Minibinder design against an acyl carrier protein

The target is an acyl carrier protein from Actinomycetes.

Target sequence: MVITANDIRTILIEGRTLAGVEDVEDDAEILVDSFSLAWLDHNLKTDFGVELDLREVRVEDFSSINRITDYVNALAAGNTAKSGESR

Starting binder sequence: SELEEAEMIALAYIIKKMLEIGPEERDELLKVRRENPGASIDEILKKLSKDNKKKHIEAIEEGVKAAEDESEIIREAAKEALERLKKVLLQ

Structure prediction before any mutation:
Amino acid sequence: MVITANDIRTILIEGRTLAGVEDVEDDAEILVDSFSLAWLDHNLKTDFGVELDLREVRVEDFSSINRITDYVNALAAGNTAKSGESR
Amino acid sequence: SELEEAEMIALAYIIKKMLEIGPEERDELLKVRRENPGASIDEILKKLSKDNKKKHIEAIEEGVKAAEDESEIIREAAKEALERLKKVLLQ
């Protein structure tokens, strides 16, 4: 399963993170607030079965649509949630 | 700052529980946020229907409990947020 930048963009737009701007560039810096973090977690769980781990959240992972997309796909693959995986 | 980051994470724990109350409560939170661009969670909670405020108090308490195993600064931020948000909801 691969979660796309457009999937993340749609969630952020619905959660009012992007202040009504739908064509924010995927690498542009964005500001994610507490509501946006919670909204992402809820919708990623509902739509893709991915749960954020708020204990391991780092602000830099949420600084752009692409950074969020990379973070979430790594979570779905289990790479950030476990020590070691076969290389 | 470190305090601001801790408050952001603490509030994320709390809001996560609010979003899990149910679909009608979730839709109301989003509707109020949409109608009030830039509003803080405090301001959003002031605008909730009376029927939902008790459910949100319970969710806030669950969110603070979920943050209990975090660092001291996050745990304390969550406790402060609980007291602040309950005052908003009870008025």

All structures and mutation effects here come from computation, not from experiment.

Design 1. Problem: Is L19F predicted to weaken or strengthen the binder's association with the target? Solution: It likely does neither. In the binder's first helix, L19 rests against target A38 and W39. Phenylalanine keeps both and also reaches target F35 and H42, but touching more surface brings no evident benefit. The parent sequence, meaning the best design so far, is still the starting binder.

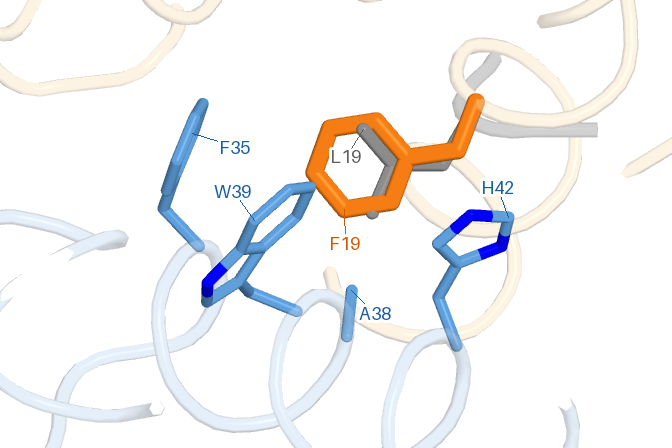
L19F beside target F35, A38, W39 and H42, with the old side chain in gray, the new one in orange and target residues in blue. Each close-up shows one of several predicted models, with close polar atoms joined by dashes; the text counts only contacts that most of the models share.

Design 2. Problem: Does predicted binding get worse or better with K16L? Solution: Better, most likely. K16, in the first helix, forms a salt bridge with target D41. Leucine gives that up and lies against target D41 and H42, while binder E5 gains a salt bridge with target R58 and binder I9 meets target L54. Burying a charge costs favorable interactions with water, so a nonpolar side chain may be the cheaper way to cover this spot. K16L joins the parent sequence.

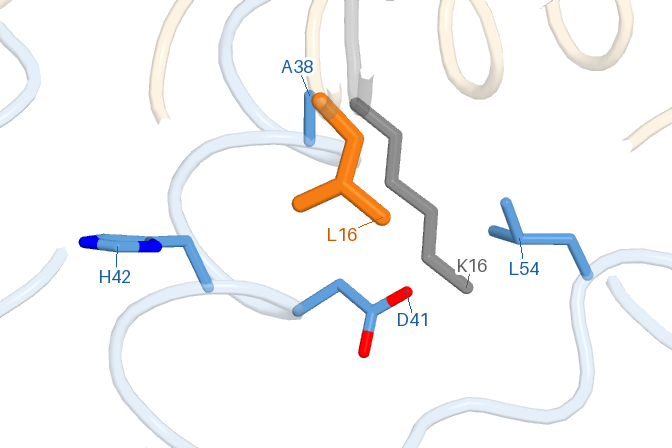
K16L with target A38, D41, H42 and L54.

Design 3. Problem: What binding outcome is expected for M8F with L19F, relative to the parent sequence? Solution: Likely comparable. In the first helix, F8 keeps methionine's contacts with target D33, S34 and L37, including a backbone hydrogen bond to S34, and adds V59. Binder F19 again spreads onto target F35 and H42. Binder I9 and L30 lose target L54 and G15, respectively, which may offset the gains. Neither mutation is kept.

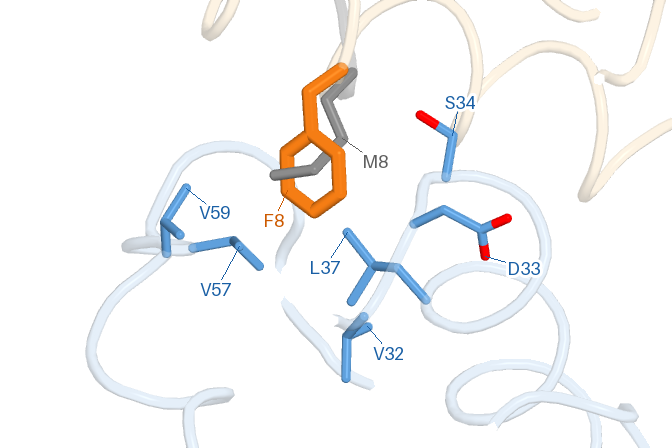
M8F among target V32, D33, S34, L37 and V59.

Design 4. Problem: In which direction are L29W and R34Y together predicted to shift affinity? Solution: Downward; affinity likely drops. Both sit in the second helix and keep their partners, target F35 for position 29 and target R16 for position 34. Tyrosine removes a positive charge close to that arginine, yet binder M8, A12 and R26 lose target D33, L54 and H42, respectively. The bulky rings may shift how the binder sits, and the pair is set aside.

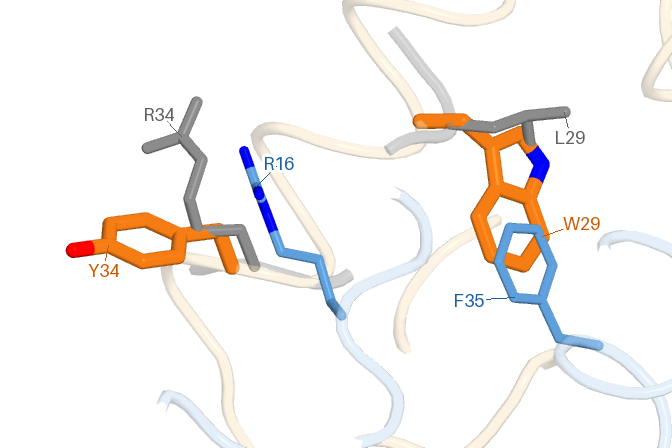
R34Y and L29W next to target R16 and F35.

Design 5. Problem: How does I9W change predicted affinity for the target? Solution: It probably lowers it. I9, in the first helix, touches target L54 and V57, and tryptophan extends to L37 and R58 as well. Its neighbors appear to pay for this: binder E5 loses its salt bridge with target R58, and binder M8 and A12 lose target D33 and L54. The parent sequence keeps I9.

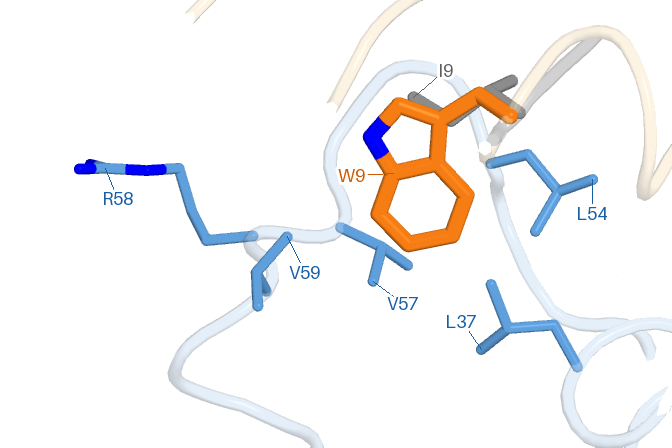
I9W with target L37, L54, V57 and R58.

Design 6. Problem: Is L29A with R34Q expected to weaken or strengthen the association? Solution: Likely neither. Binder A29 still reaches target F35 despite its small size, and binder Q34 replaces the like-charge pairing with target R16 by a hydrogen bond. That looks favorable, but the smaller side chain at 29, or binder R26 leaving target W39, may cancel any gain. The parent sequence stands.

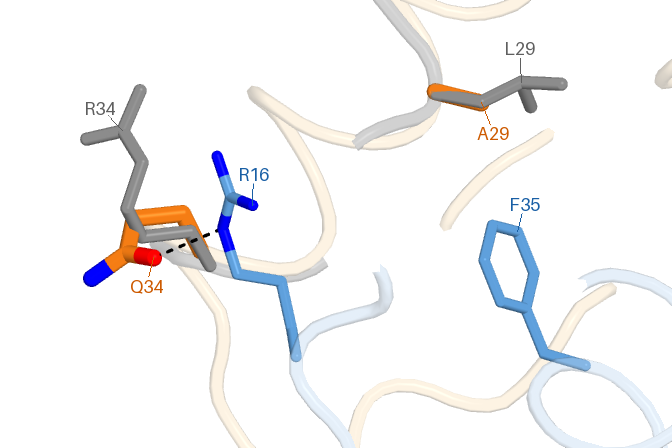
R34Q and L29A alongside target R16 and F35.

Design 7. Problem: Does modelled binding get worse or better with R33L? Solution: Worse, most likely. From the second helix, R33 makes a salt bridge with target D33 and hydrogen bonds to target S36 and the backbone of G15, while lying against R16 and F35. Leucine preserves that packing but has no charge or side-chain hydrogen-bond donor. Losing the polar network is the probable cause, and R33 stays.

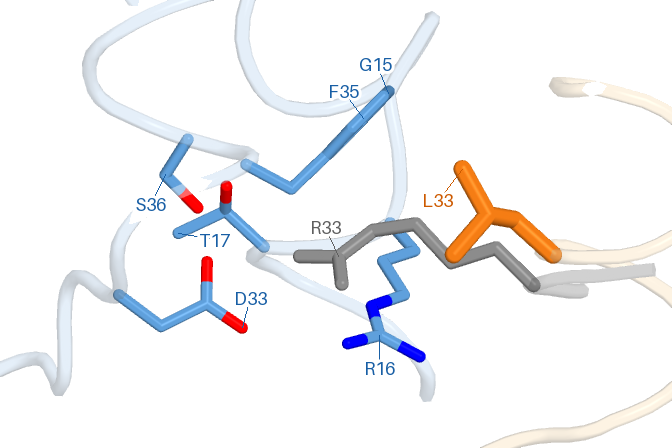
R33L with target G15, R16, D33, F35 and S36.

Design 8. Problem: How is L29Y expected to bind compared with the parent sequence? Solution: Binding is likely impaired. Tyrosine, like leucine, contacts only target F35, while binder A12 and R26 lose target L54 and H42. Those losses also accompany the tryptophan in design 4, suggesting that a large ring at position 29 disturbs the fit farther away. L29 is retained.

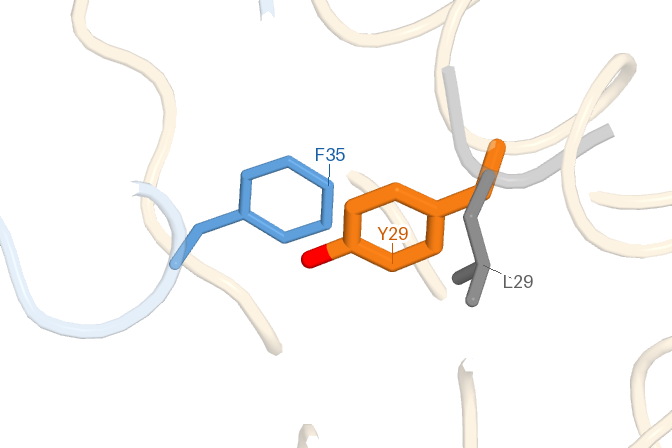
L29Y beside target F35.

Design 9. Problem: Which way are L29P and R33A together predicted to move affinity? Solution: Downward; it likely drops sharply. Binder P29 has no stable contact with the target, so the leucine's hold on target F35 is gone. Binder A33 touches only target R16, without arginine's salt bridge or hydrogen bonds. Proline may also distort the second helix, although the two effects cannot be separated here. Both mutations are discarded.

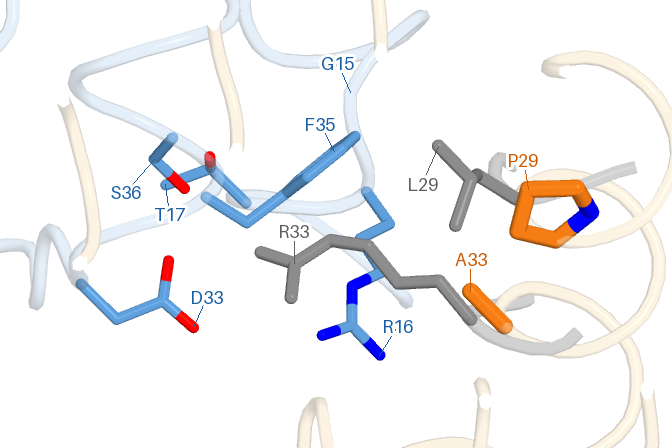
R33A and L29P near target G15, R16, D33, F35 and S36.

Design 10. Problem: How do M8L and A12F together change predicted affinity? Solution: They probably leave it unchanged. Binder L8 reproduces methionine's contacts. One helical turn along, F12 keeps alanine's partners, target L37 and L54, and adds A38 and D41, while binder E5 loses its salt bridge with target R58. There seems to be room for a ring in this combination, but no net reward, so neither mutation is adopted.

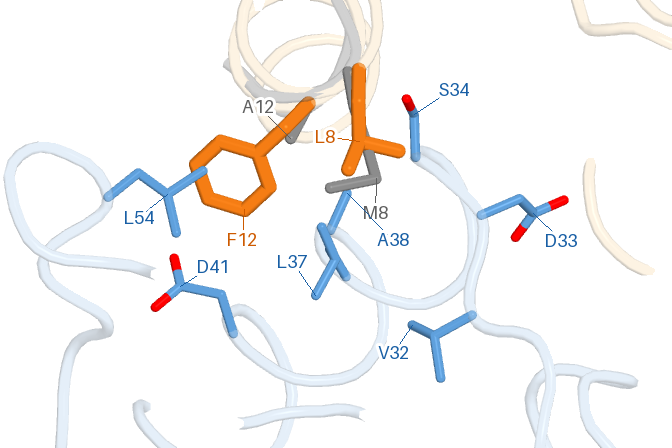
M8L and A12F with target D33, S34, L37, A38, D41 and L54.

Design 11. Problem: Is L16K with L30K predicted to weaken or strengthen the association? Solution: It likely weakens it. Binder K16 regains its salt bridge with target D41 but leaves H42. In the second helix, L30 covers target G15, F35 and W39, whereas lysine keeps only W39. Reversing design 2 plausibly explains some of the loss, and a charge on this aromatic patch may add to it. Both leucines stay.

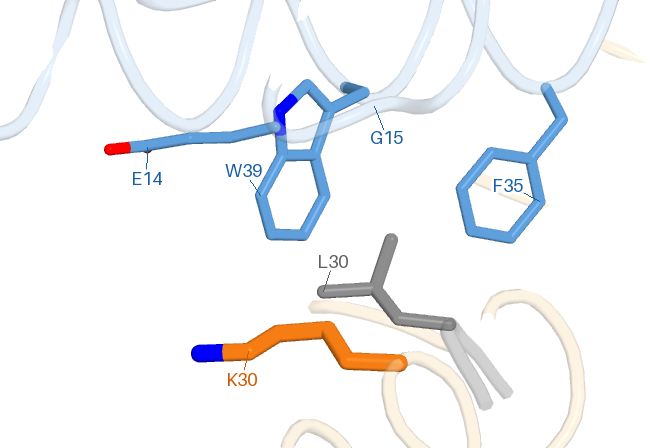
L30K with target E14, G15, F35 and W39.

Design 12. Problem: Does predicted binding get worse or better with R33K and R34G? Solution: Most likely neither. Binder K33 loses arginine's hydrogen bonds but keeps the salt bridge with target D33 and the packing against R16 and F35. Binder G34 hardly reaches target R16 and places no positive charge beside it. Set against R33L, this suggests that charge matters at position 33, although R34G could be masking a cost. The parent sequence is unchanged.

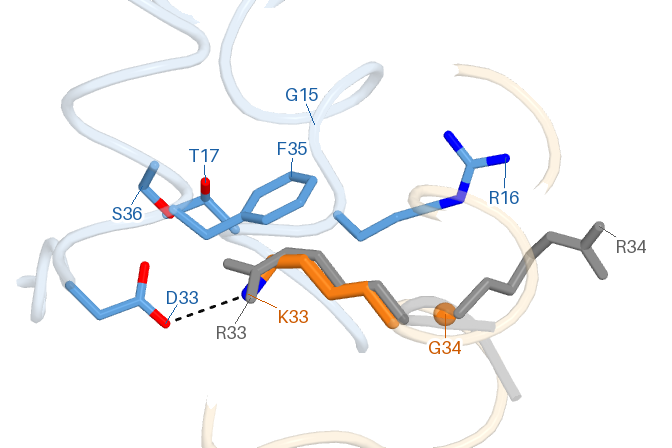
R33K and R34G near target G15, R16, D33, F35 and S36.

Design 13. Problem: What binding outcome is expected for E7N, relative to the parent sequence? Solution: Likely comparable. This first-helix position only grazes target S34, whether it holds glutamate or asparagine, so its charge probably matters little. A salt bridge appears between binder E20 and target K45 without evident benefit. E7N is not carried forward.

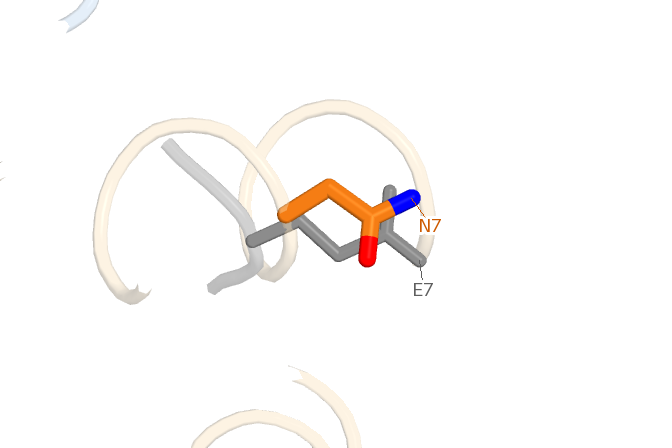
E7N, with no target residue close enough to be drawn.

Design 14. Problem: In which direction are L11F and L16R predicted to shift affinity? Solution: Downward; affinity likely falls. Position 11, in the first helix, merely brushes target S34 before and after. Binder R16 forms a salt bridge with target D41 but gives up leucine's packing against D41 and H42. This fits the preference for leucine over a positive charge in design 2, though F11 may contribute. Neither mutation is kept.

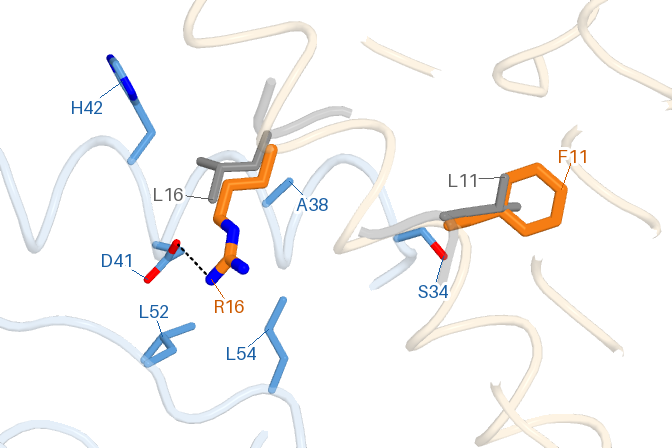
L16R and L11F with target S34, A38, D41 and H42.

Design 15. Problem: How do E5L and L19W together change predicted affinity? Solution: They probably lower it greatly. Binder L5 cannot make glutamate's salt bridge with target R58 and only skims V57 and V59. Binder W19 adds target F35 and H42 to leucine's contacts. Meanwhile, binder M8 loses its backbone hydrogen bond to target S34, and binder I9 and A12 leave target L54. A lost anchor at one end and extra bulk at the other may unseat the first helix. The pair is dropped.

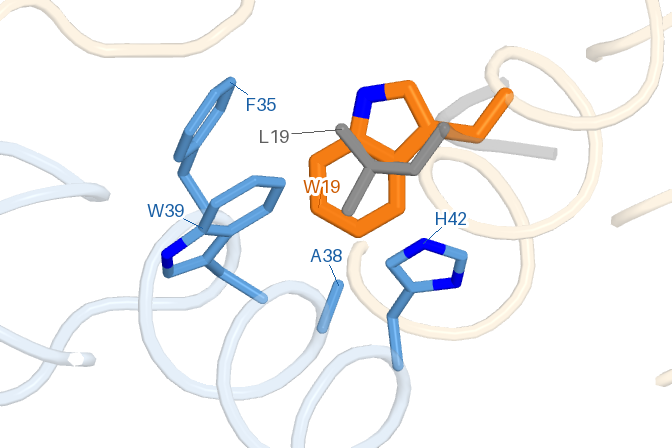
L19W beside target F35, A38, W39 and H42.

Design 16. Problem: Is I9F with L30F expected to weaken or strengthen the association? Solution: It likely weakens it. Binder F9 adds target L37, and binder F30 has the same partners as leucine. As with I9W, binder E5 loses its salt bridge with target R58 and binder A12 loses target L54. Crowding at position 9 is therefore plausible, but L30F may share the blame. The parent sequence stands.

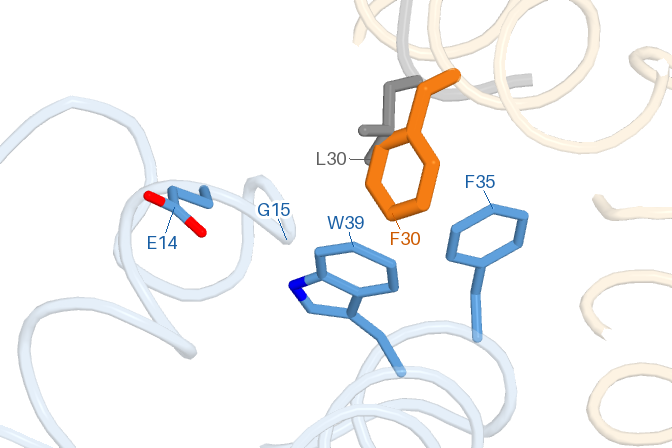
L30F with target E14, G15, F35 and W39.

Design 17. Problem: Does modelled binding get worse or better with L19P? Solution: Far worse, most likely. Binder L19 sits against target A38 and W39, but the proline variant cannot be placed reliably on the target, so its contacts are unknown. Proline lacks the backbone amide hydrogen that a helix relies on and may disrupt the first helix. L19 remains.

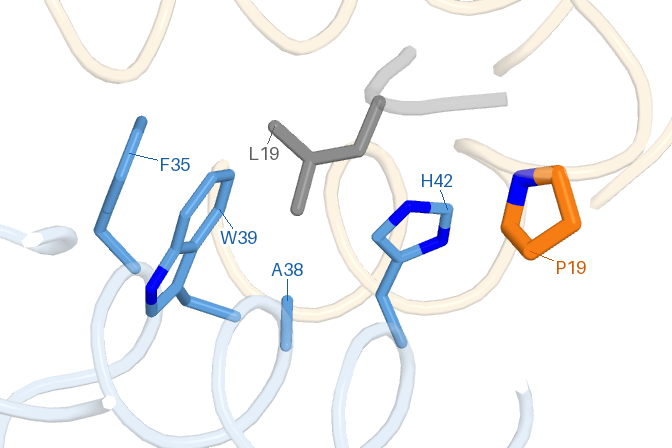
The L19P variant laid onto the parent sequence's pose, near target F35, A38, W39 and H42.

Design 18. Problem: What binding outcome is expected for M8F with E70D, relative to the parent sequence? Solution: Likely improved. Binder F8 keeps methionine's contacts and adds the nonpolar target residues V32 and V59, although binder I9 loses target L54. In a binder loop, the shorter D70 still lies against target R55. Fuller packing by the ring may help, but M8F brings no gain alongside L19F in design 3, so the credit belongs to the pair. Both mutations enter the parent sequence.

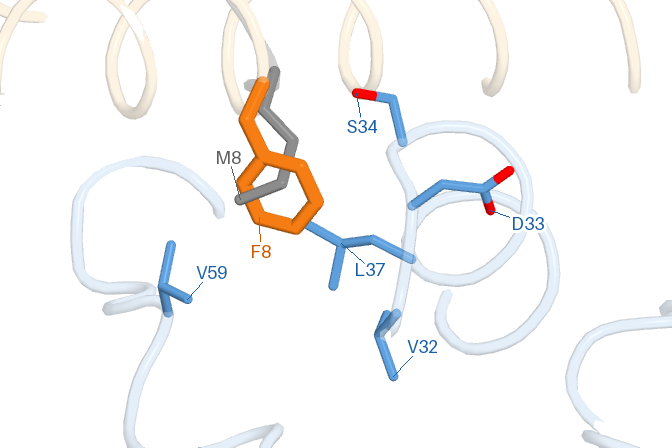
M8F with target V32, D33, S34, L37 and V59.

Design 19. Problem: Which way are E5K and D70N together predicted to move affinity? Solution: Downward; affinity likely drops. In the parent sequence, E5 touches target V59 and hydrogen bonds to its backbone, whereas lysine finds no lasting contact. Binder N70 scarcely meets target R55, and binder A12 loses target L54. Both mutations remove negative charge near the target loop carrying R55 and R58, which may explain the decline. Neither is adopted.

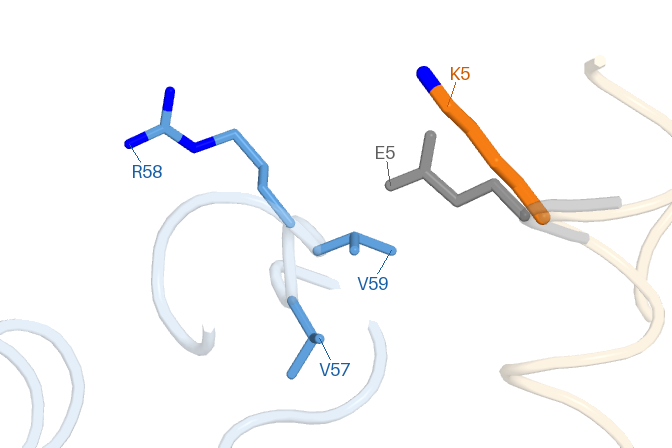
E5K near target V57, R58 and V59.

The best overall is design 18, which carries M8F, K16L and E70D. It has a confidently modelled interface and is predicted to bind far better than the starting binder.

Final binder sequence: SELEEAEFIALAYIILKMLEIGPEERDELLKVRRENPGASIDEILKKLSKDNKKKHIEAIEEGVKAAEDDSEIIREAAKEALERLKKVLLQ

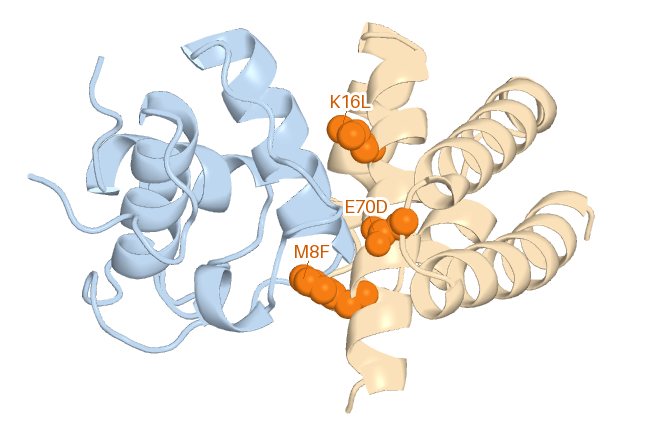
The whole final complex, with the target in pale blue, the binder in pale orange and the side chains that differ from the start as orange spheres.

The predictions favor a largely nonpolar face on the binder's first helix. Binder F8, paired with D70, fits among target V32, L37 and V59. Binder A12 and Y13 meet target L54, and binder I15 and L19 cover the patch around target F35, A38 and W39. At binder position 16, leucine is preferred to a positive side chain, even with target D41 available for a salt bridge.

On the second helix, they favor a small or medium nonpolar residue at 29 and leucine at 30 against target F35, with a positive charge at 33 facing target D33. Acidic residues at binder positions 5 and 70 appear to suit the target stretch from R55 to V59.

They disfavor proline in either helix, large rings at binder positions 9 and 29, and loss of the charge at 33. Extra contacts from a bigger side chain do not by themselves improve predicted binding, so check what the neighbors give up, especially the contact between binder A12 and target L54.